Biochemist: The target is the RNase III domain of Ribonuclease 3 from Aquifex aeolicus.

Target sequence: LEQLEKKLGYTFKDKSLLEKALTHVSYSKKEHYETLEFLGDALVNFFIVDLLVQYSPNKREGFLSPLKAYLISEEFFNLLAQKLELHKFIRIKRGKINETIIGDVFEALWAAVYIDSG

Starting minibinder sequence: SKKKKVIERIKKEAEEYGEDGVEIYEDARKAVLKEHERYLKEAKEKGLDPEEFLPDDEDIEFLIALKALIGLNMLIKGFAYEELIKYVKELEED

Structural biologist: All structures and binding outcomes here are computed predictions, and none rests on a measurement.

Biochemist: How does the binder fare with p.Lys34Asn, p.Leu54Met and p.Tyr81Trp?

Structural biologist: Predicted binding is about the same, so the start remains the running best. In helix 4, Trp81 gives up tyrosine's hydrogen bond to target Asp50 but reaches the target's hydrophobic Leu43, Val44 and Trp110. Asn34 replaces a salt bridge to target Glu75 with a hydrogen bond. Gains and losses may cancel.

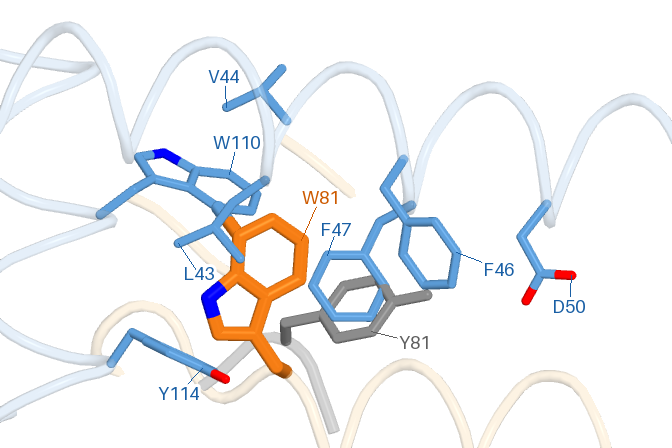
Binder p.Tyr81Trp, old side chain gray and new orange, with target residues including Leu43, Phe47, Asp50 and Trp110 in blue. Dashes in these pictures mark polar contacts in a single prediction; the discussion ignores those that don't recur across predictions.

Biochemist: What about p.Leu54Met with p.Leu63Val and p.Lys77Leu?

Structural biologist: Predicted binding is weaker, and the mutant is dropped. It cannot be placed reliably on the target, so its contacts are unknown. Leu63 in helix 3 normally rests against target Tyr70 and Leu71, and valine may be too short to reach them, though the loop substitutions could also contribute.

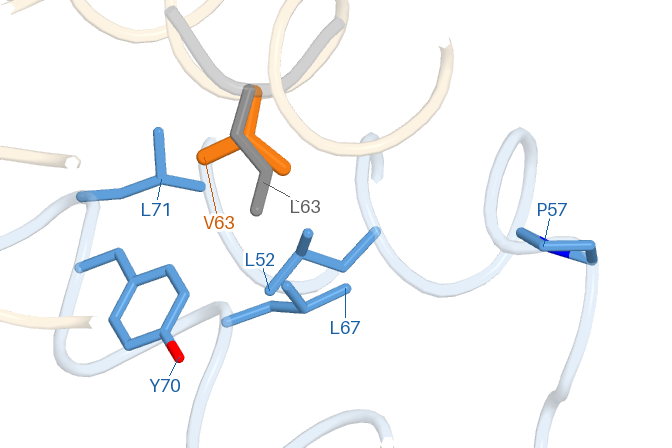
The site of p.Leu63Val, with target Leu67, Tyr70 and Leu71.

Biochemist: And p.Leu63Trp, p.Leu75Ile and p.Glu92Tyr?

Structural biologist: They leave predicted binding essentially unchanged and are not kept. Trp63 retains target Tyr70 and Leu71 and adds Leu52 and Leu67, suggesting room for a large ring. Ile75 keeps leucine's partners, while Tyr92 touches target Tyr55 without glutamate's hydrogen bond.

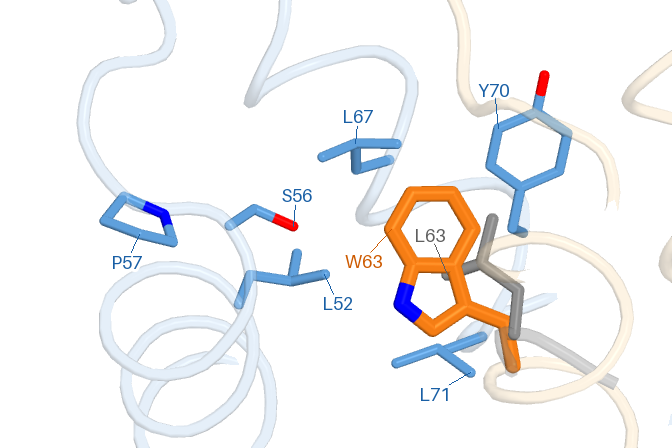
Binder p.Leu63Trp among target Leu52, Leu67, Tyr70 and Leu71.

Biochemist: What comes of p.Glu52Trp, p.Ala80His and p.Leu84Phe?

Structural biologist: There is no real shift in predicted binding, so the start stays. In the binder's loops, Trp52 now engages target Arg60, and His80 hydrogen bonds to the backbone of target Gly9. Phe84 meets target Phe47 as leucine did. The additions may be offset by lost packing at binder Ile70 and Val88.

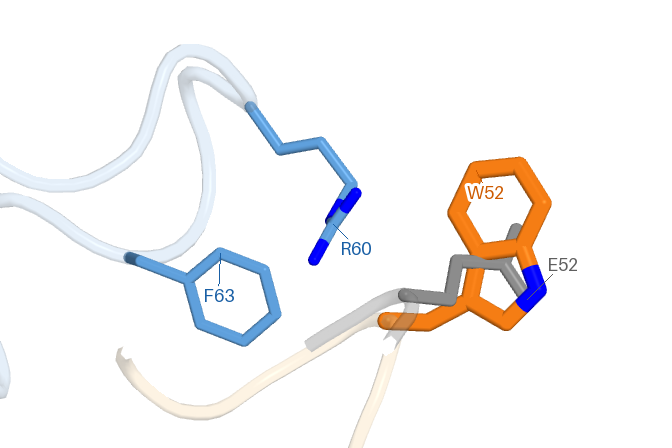
Binder p.Glu52Trp beside target Arg60 and Phe63.

Biochemist: How about p.Glu35Gln, p.Leu54Tyr and p.Gly78Lys?

Structural biologist: Predicted binding is level with the running best, which stands. Loop residue Lys78 lies against target Gly9 and Tyr10 but loses glycine's backbone hydrogen bond to target Leu8. In helix 2, Gln35 picks up target Ala69 as binder Tyr39 loses its contacts, which looks like an even exchange.

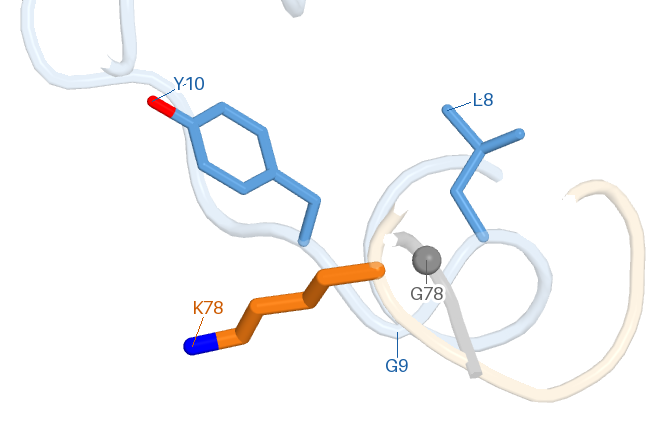
Binder p.Gly78Lys near target Leu8, Gly9 and Tyr10.

Biochemist: What do p.Asp27Met and p.Val88Ala do?

Structural biologist: Predicted binding hardly moves, and neither is kept. Met27 in helix 2 trades a salt bridge with target Lys83 for packing along target Leu79, Leu80 and Lys83. Binder Asp20 pairs with that lysine instead, perhaps compensating. The small Ala88 loses most of valine's contact.

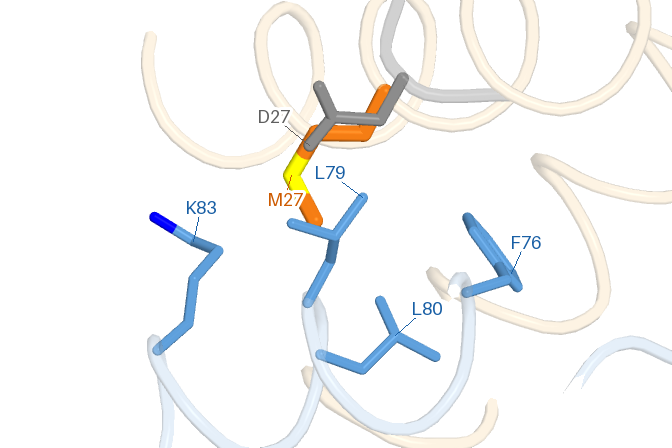
Binder p.Asp27Met with target Phe76, Leu79, Leu80 and Lys83.

Biochemist: And p.Ile76Phe with p.Glu92Arg?

Structural biologist: Predicted binding is stronger, making this mutant the running best. Arg92 in helix 4 rests on target Pro57, whereas glutamate hydrogen bonded to target Tyr55. Binder position 76 has no consistent target contact before or after. These contacts do not explain the gain, and neither substitution can take sole credit.

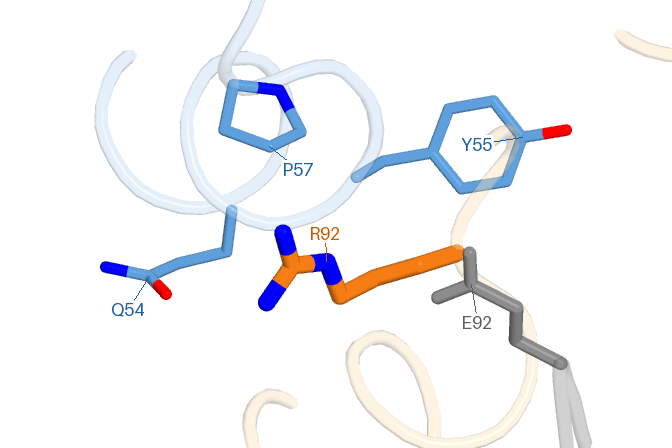
Binder p.Glu92Arg near target Gln54, Tyr55 and Pro57, with the old binder overlaid on the new pose.

Biochemist: On that background, what about p.Tyr39Phe, p.Leu75Val and p.Lys89Ile?

Structural biologist: Predicted binding is comparable, so none carries forward. Phe39 keeps target Ala69 and Tyr70 and adds Pro66, suggesting that the binder's hydroxyl is dispensable. In helix 3, the shorter Val75 holds target Leu80 but loses Lys83 and Leu84. Ile89 finds no lasting partner.

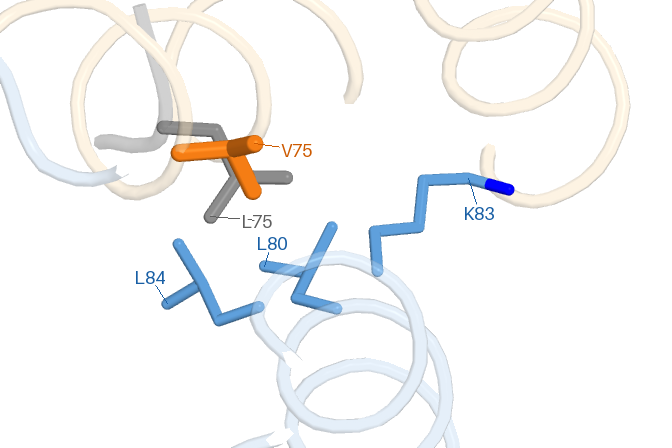
Binder p.Leu75Val facing target Leu80, Lys83 and Leu84.

Biochemist: What if p.Leu75Val comes with p.Ile70Leu?

Structural biologist: Predicted binding is probably weaker, and the pair is set aside. Leu70 in helix 3 adds target Phe47 to Ile48 and Leu51, but binder Tyr81 loses its hydrogen bond to target Asp50. Val75 again holds only target Leu80. Since the previous mutant tolerates that, the altered branching at position 70 is a tentative suspect.

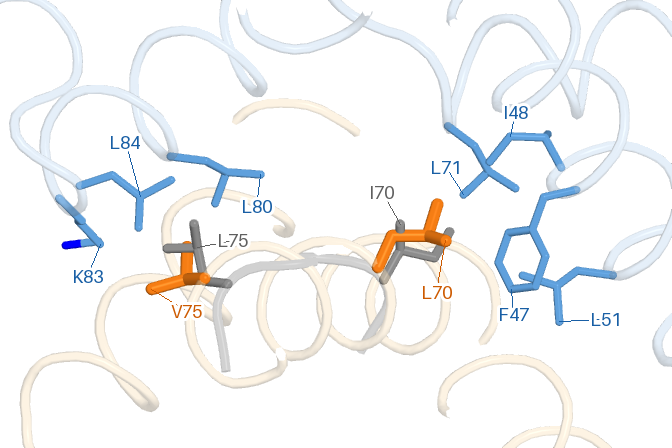
Binder p.Leu75Val and p.Ile70Leu with target Phe47, Ile48, Leu51 and Leu80.

Biochemist: How do p.Tyr39Arg and p.Ile85Val compare?

Structural biologist: Predicted binding is much the same, and the running best holds. Arg39 loses target Ala69 but stays against Tyr70 and hydrogen bonds to the backbone of target Pro66. Val85 in helix 4 gives up isoleucine's packing with target Asp50 and Leu51, at no evident net cost.

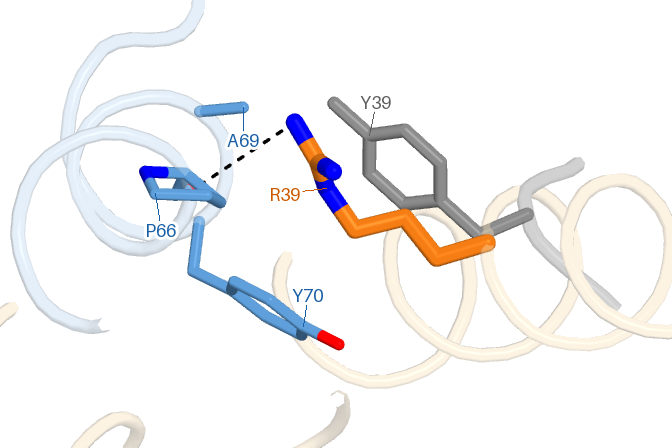
Binder p.Tyr39Arg beside target Pro66, Ala69 and Tyr70.

Biochemist: What about p.Asp27Lys, p.Ala31Leu and p.Leu84Ile?

Structural biologist: This mutant has stronger predicted binding and becomes the running best. Reversing the charge at position 27 moves its salt bridge from target Lys83 to Glu75, while binder Asp20 takes over the lysine. Leu31 covers target Glu75 and Phe76, where alanine scarcely reached, and Ile84 keeps target Leu51. Charge pairing and fuller packing along helix 2 plausibly help, though no substitution is isolated.

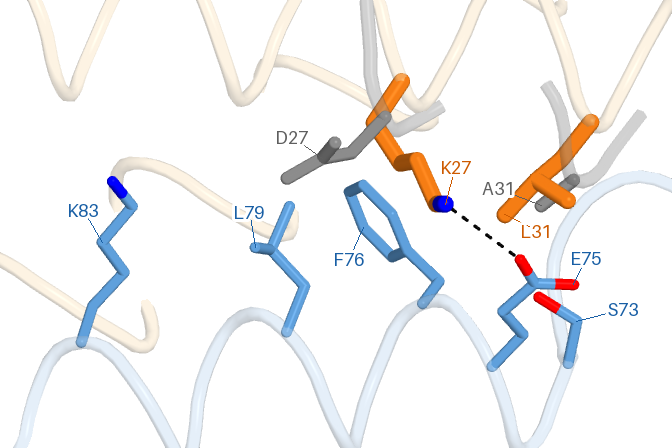
Binder p.Asp27Lys and p.Ala31Leu with target Glu75, Phe76, Leu79 and Lys83.

Biochemist: From there, what do p.Phe76Trp, p.Lys89Tyr and p.Arg92Phe give?

Structural biologist: Similar predicted binding, so they are not adopted. Tyr89 settles against target Gln54, while Phe92 adds target Tyr55 but cannot make arginine's hydrogen bond to the Gln54 backbone. Trp76 only grazes the target. Extra aromatic bulk seems to offer little here.

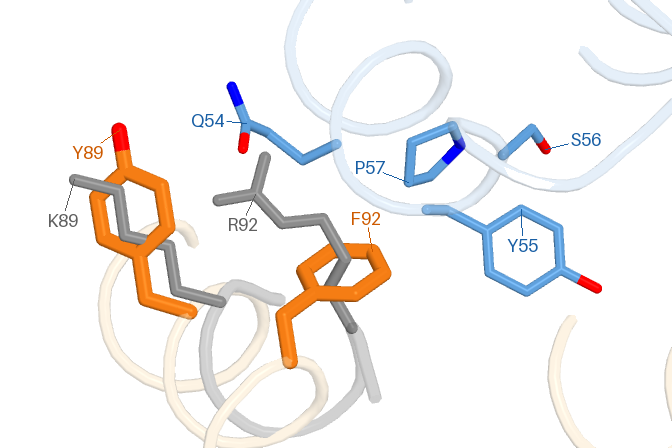
Binder p.Arg92Phe and p.Lys89Tyr near target Gln54, Tyr55 and Pro57.

Biochemist: And p.Phe62Glu, p.Leu75Val and p.Val88Ala?

Structural biologist: Predicted binding holds steady, leaving the running best in place. Glu62 in helix 3 still touches target Tyr55 and adds a hydrogen bond to it, possibly balancing Ala88's loss of target Gln54 and Tyr55. Val75 exchanges target Lys83 for Leu80.

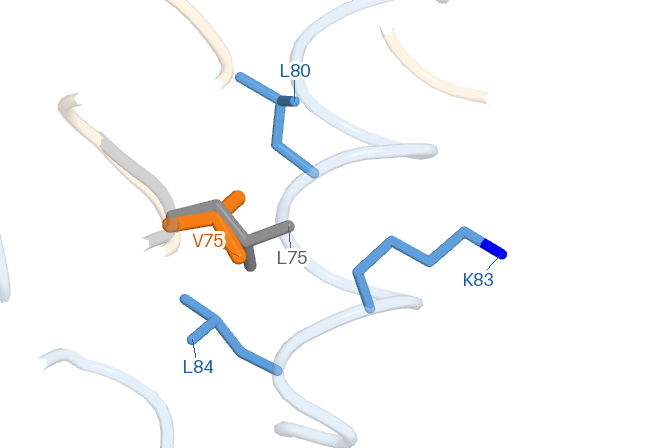
Binder p.Leu75Val beside target Leu80, Lys83 and Leu84.

Biochemist: What about p.Leu75Val with p.Ile85Lys and p.Leu91Phe?

Structural biologist: Predicted binding comes out stronger, and all three enter the running best. Val75 adds target Leu80 to Lys83 and Leu84. Lys85 keeps target Leu51 but loses Gln54, and Phe91 takes leucine's place against target Tyr55, where two rings may pack well. Val75 brings no gain in the earlier mutants, so the helix 4 substitutions or the combination may matter.

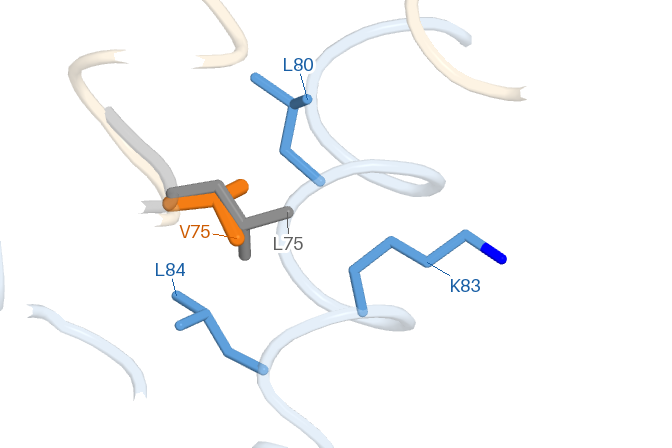
Binder p.Leu75Val with target Leu80, Lys83 and Leu84.

Biochemist: How do p.Phe53His and p.Arg92Glu fare?

Structural biologist: They make little difference to predicted binding and are not kept. Glu92 touches target Tyr55 in place of arginine's partners, Gln54 and Pro57, so arginine appears inessential in this setting. Either residue at loop position 53 merely brushes target Phe63.

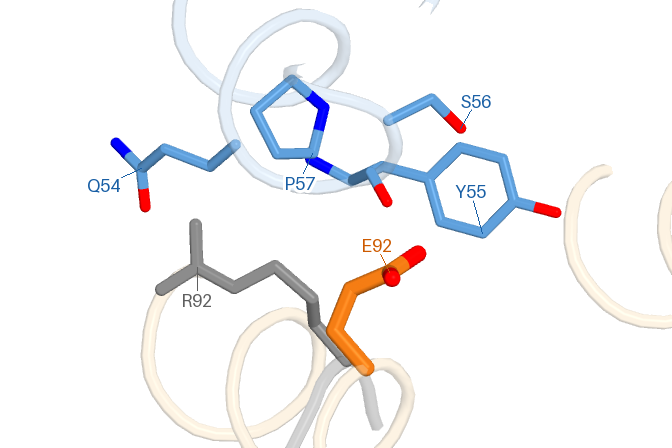
Binder p.Arg92Glu near target Gln54, Tyr55 and Pro57.

Biochemist: And p.Tyr39Arg with p.Phe91Leu?

Structural biologist: Predicted binding is about equal, so the running best stays. Arg39 keeps target Pro66 and Tyr70 but loses Ala69, and Leu91 hardly reaches target Tyr55. New contacts from binder Leu66 and Val88 to target Leu51 may compensate, but this cautions against crediting Phe91 alone for the earlier gain.

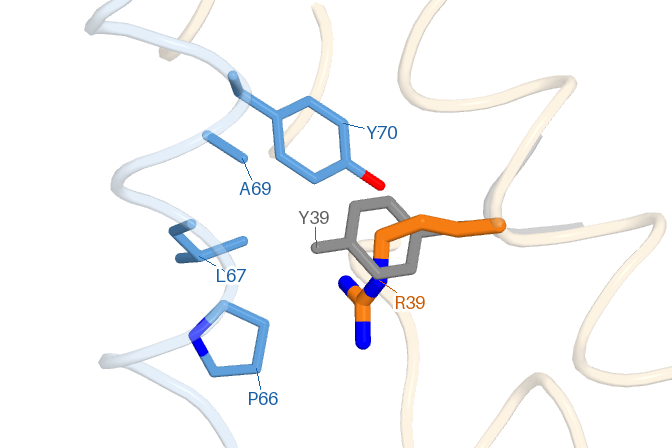
Binder p.Tyr39Arg with target Pro66, Leu67, Ala69 and Tyr70.

Biochemist: What do p.Asp20Val and p.Lys67Tyr do?

Structural biologist: Predicted binding is far weaker, and both are rejected. Val20 in helix 2 cannot form the salt bridge to target Lys83. Lys67 in helix 3 hydrogen bonds to target Ser73 and the backbone of Tyr70 and Leu71, whereas Tyr67 bonds to the backbone of target Leu71 and Ser73 and loses Tyr70. A flexible, charged amine may suit those oxygens better than a bulky phenol, but either substitution could drive the loss.

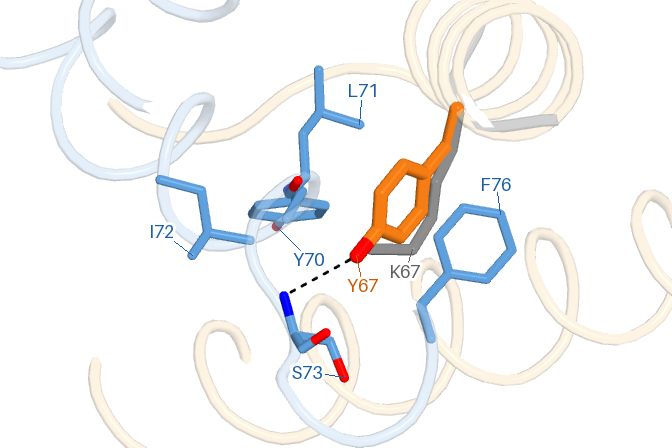
Binder p.Lys67Tyr among target Tyr70, Leu71, Ser73 and Phe76.

Biochemist: Which design ranks best overall?

Structural biologist: The one carrying p.Asp27Lys, p.Ala31Leu, p.Leu75Val, p.Ile76Phe, p.Leu84Ile, p.Ile85Lys, p.Leu91Phe and p.Glu92Arg. Its predicted binding is far stronger than the start's, with moderate confidence in the modelled interface.

Its sequence: SKKKKVIERIKKEAEEYGEDGVEIYEKARKLVLKEHERYLKEAKEKGLDPEEFLPDDEDIEFLIALKALIGLNMVFKGFAYEEIKKYVKEFRED

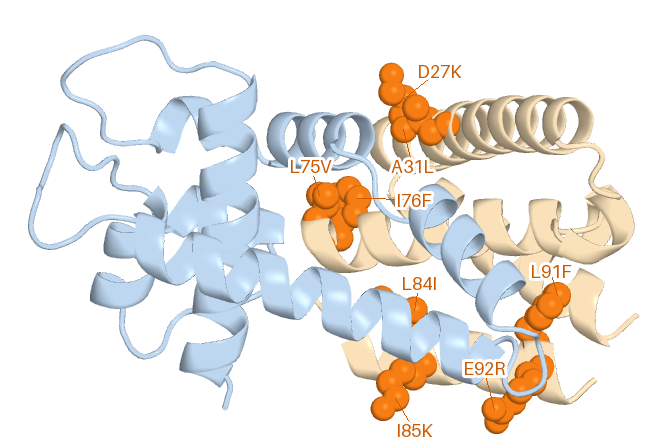
The whole final complex, with the target pale blue, the binder pale orange and side chains that differ from the start as orange spheres.

Biochemist: So what does this target want from a binder?

Structural biologist: The predictions favor hydrophobic packing flanked by matched charges. On binder helix 2, that means Ile24 and Leu31 against target Phe76, acidic residues at 20 and 23 for target Lys83, and Lys27 for target Glu75. Binder His36 hydrogen bonds to target Tyr70, which accepts a ring or arginine at binder position 39.

On helix 3, they favor leucine or something larger at 63, lysine at 67 for the target backbone, and isoleucine at 70 against target Leu51. Binder Met74 and the loop's Phe79 cover the hydrophobic patch around target Trp110, although no mutant varies them. Helix 4 is more permissive, with an aromatic residue at 81 for target Phe47 and varied side chains along target Leu51, Gln54 and Tyr55.

They disfavor losing Asp20 and Lys67 together and, less certainly, valine at 63 or leucine at 70, each seen only alongside other substitutions. Simply adding aromatic bulk or more contacts does not reliably strengthen predicted binding.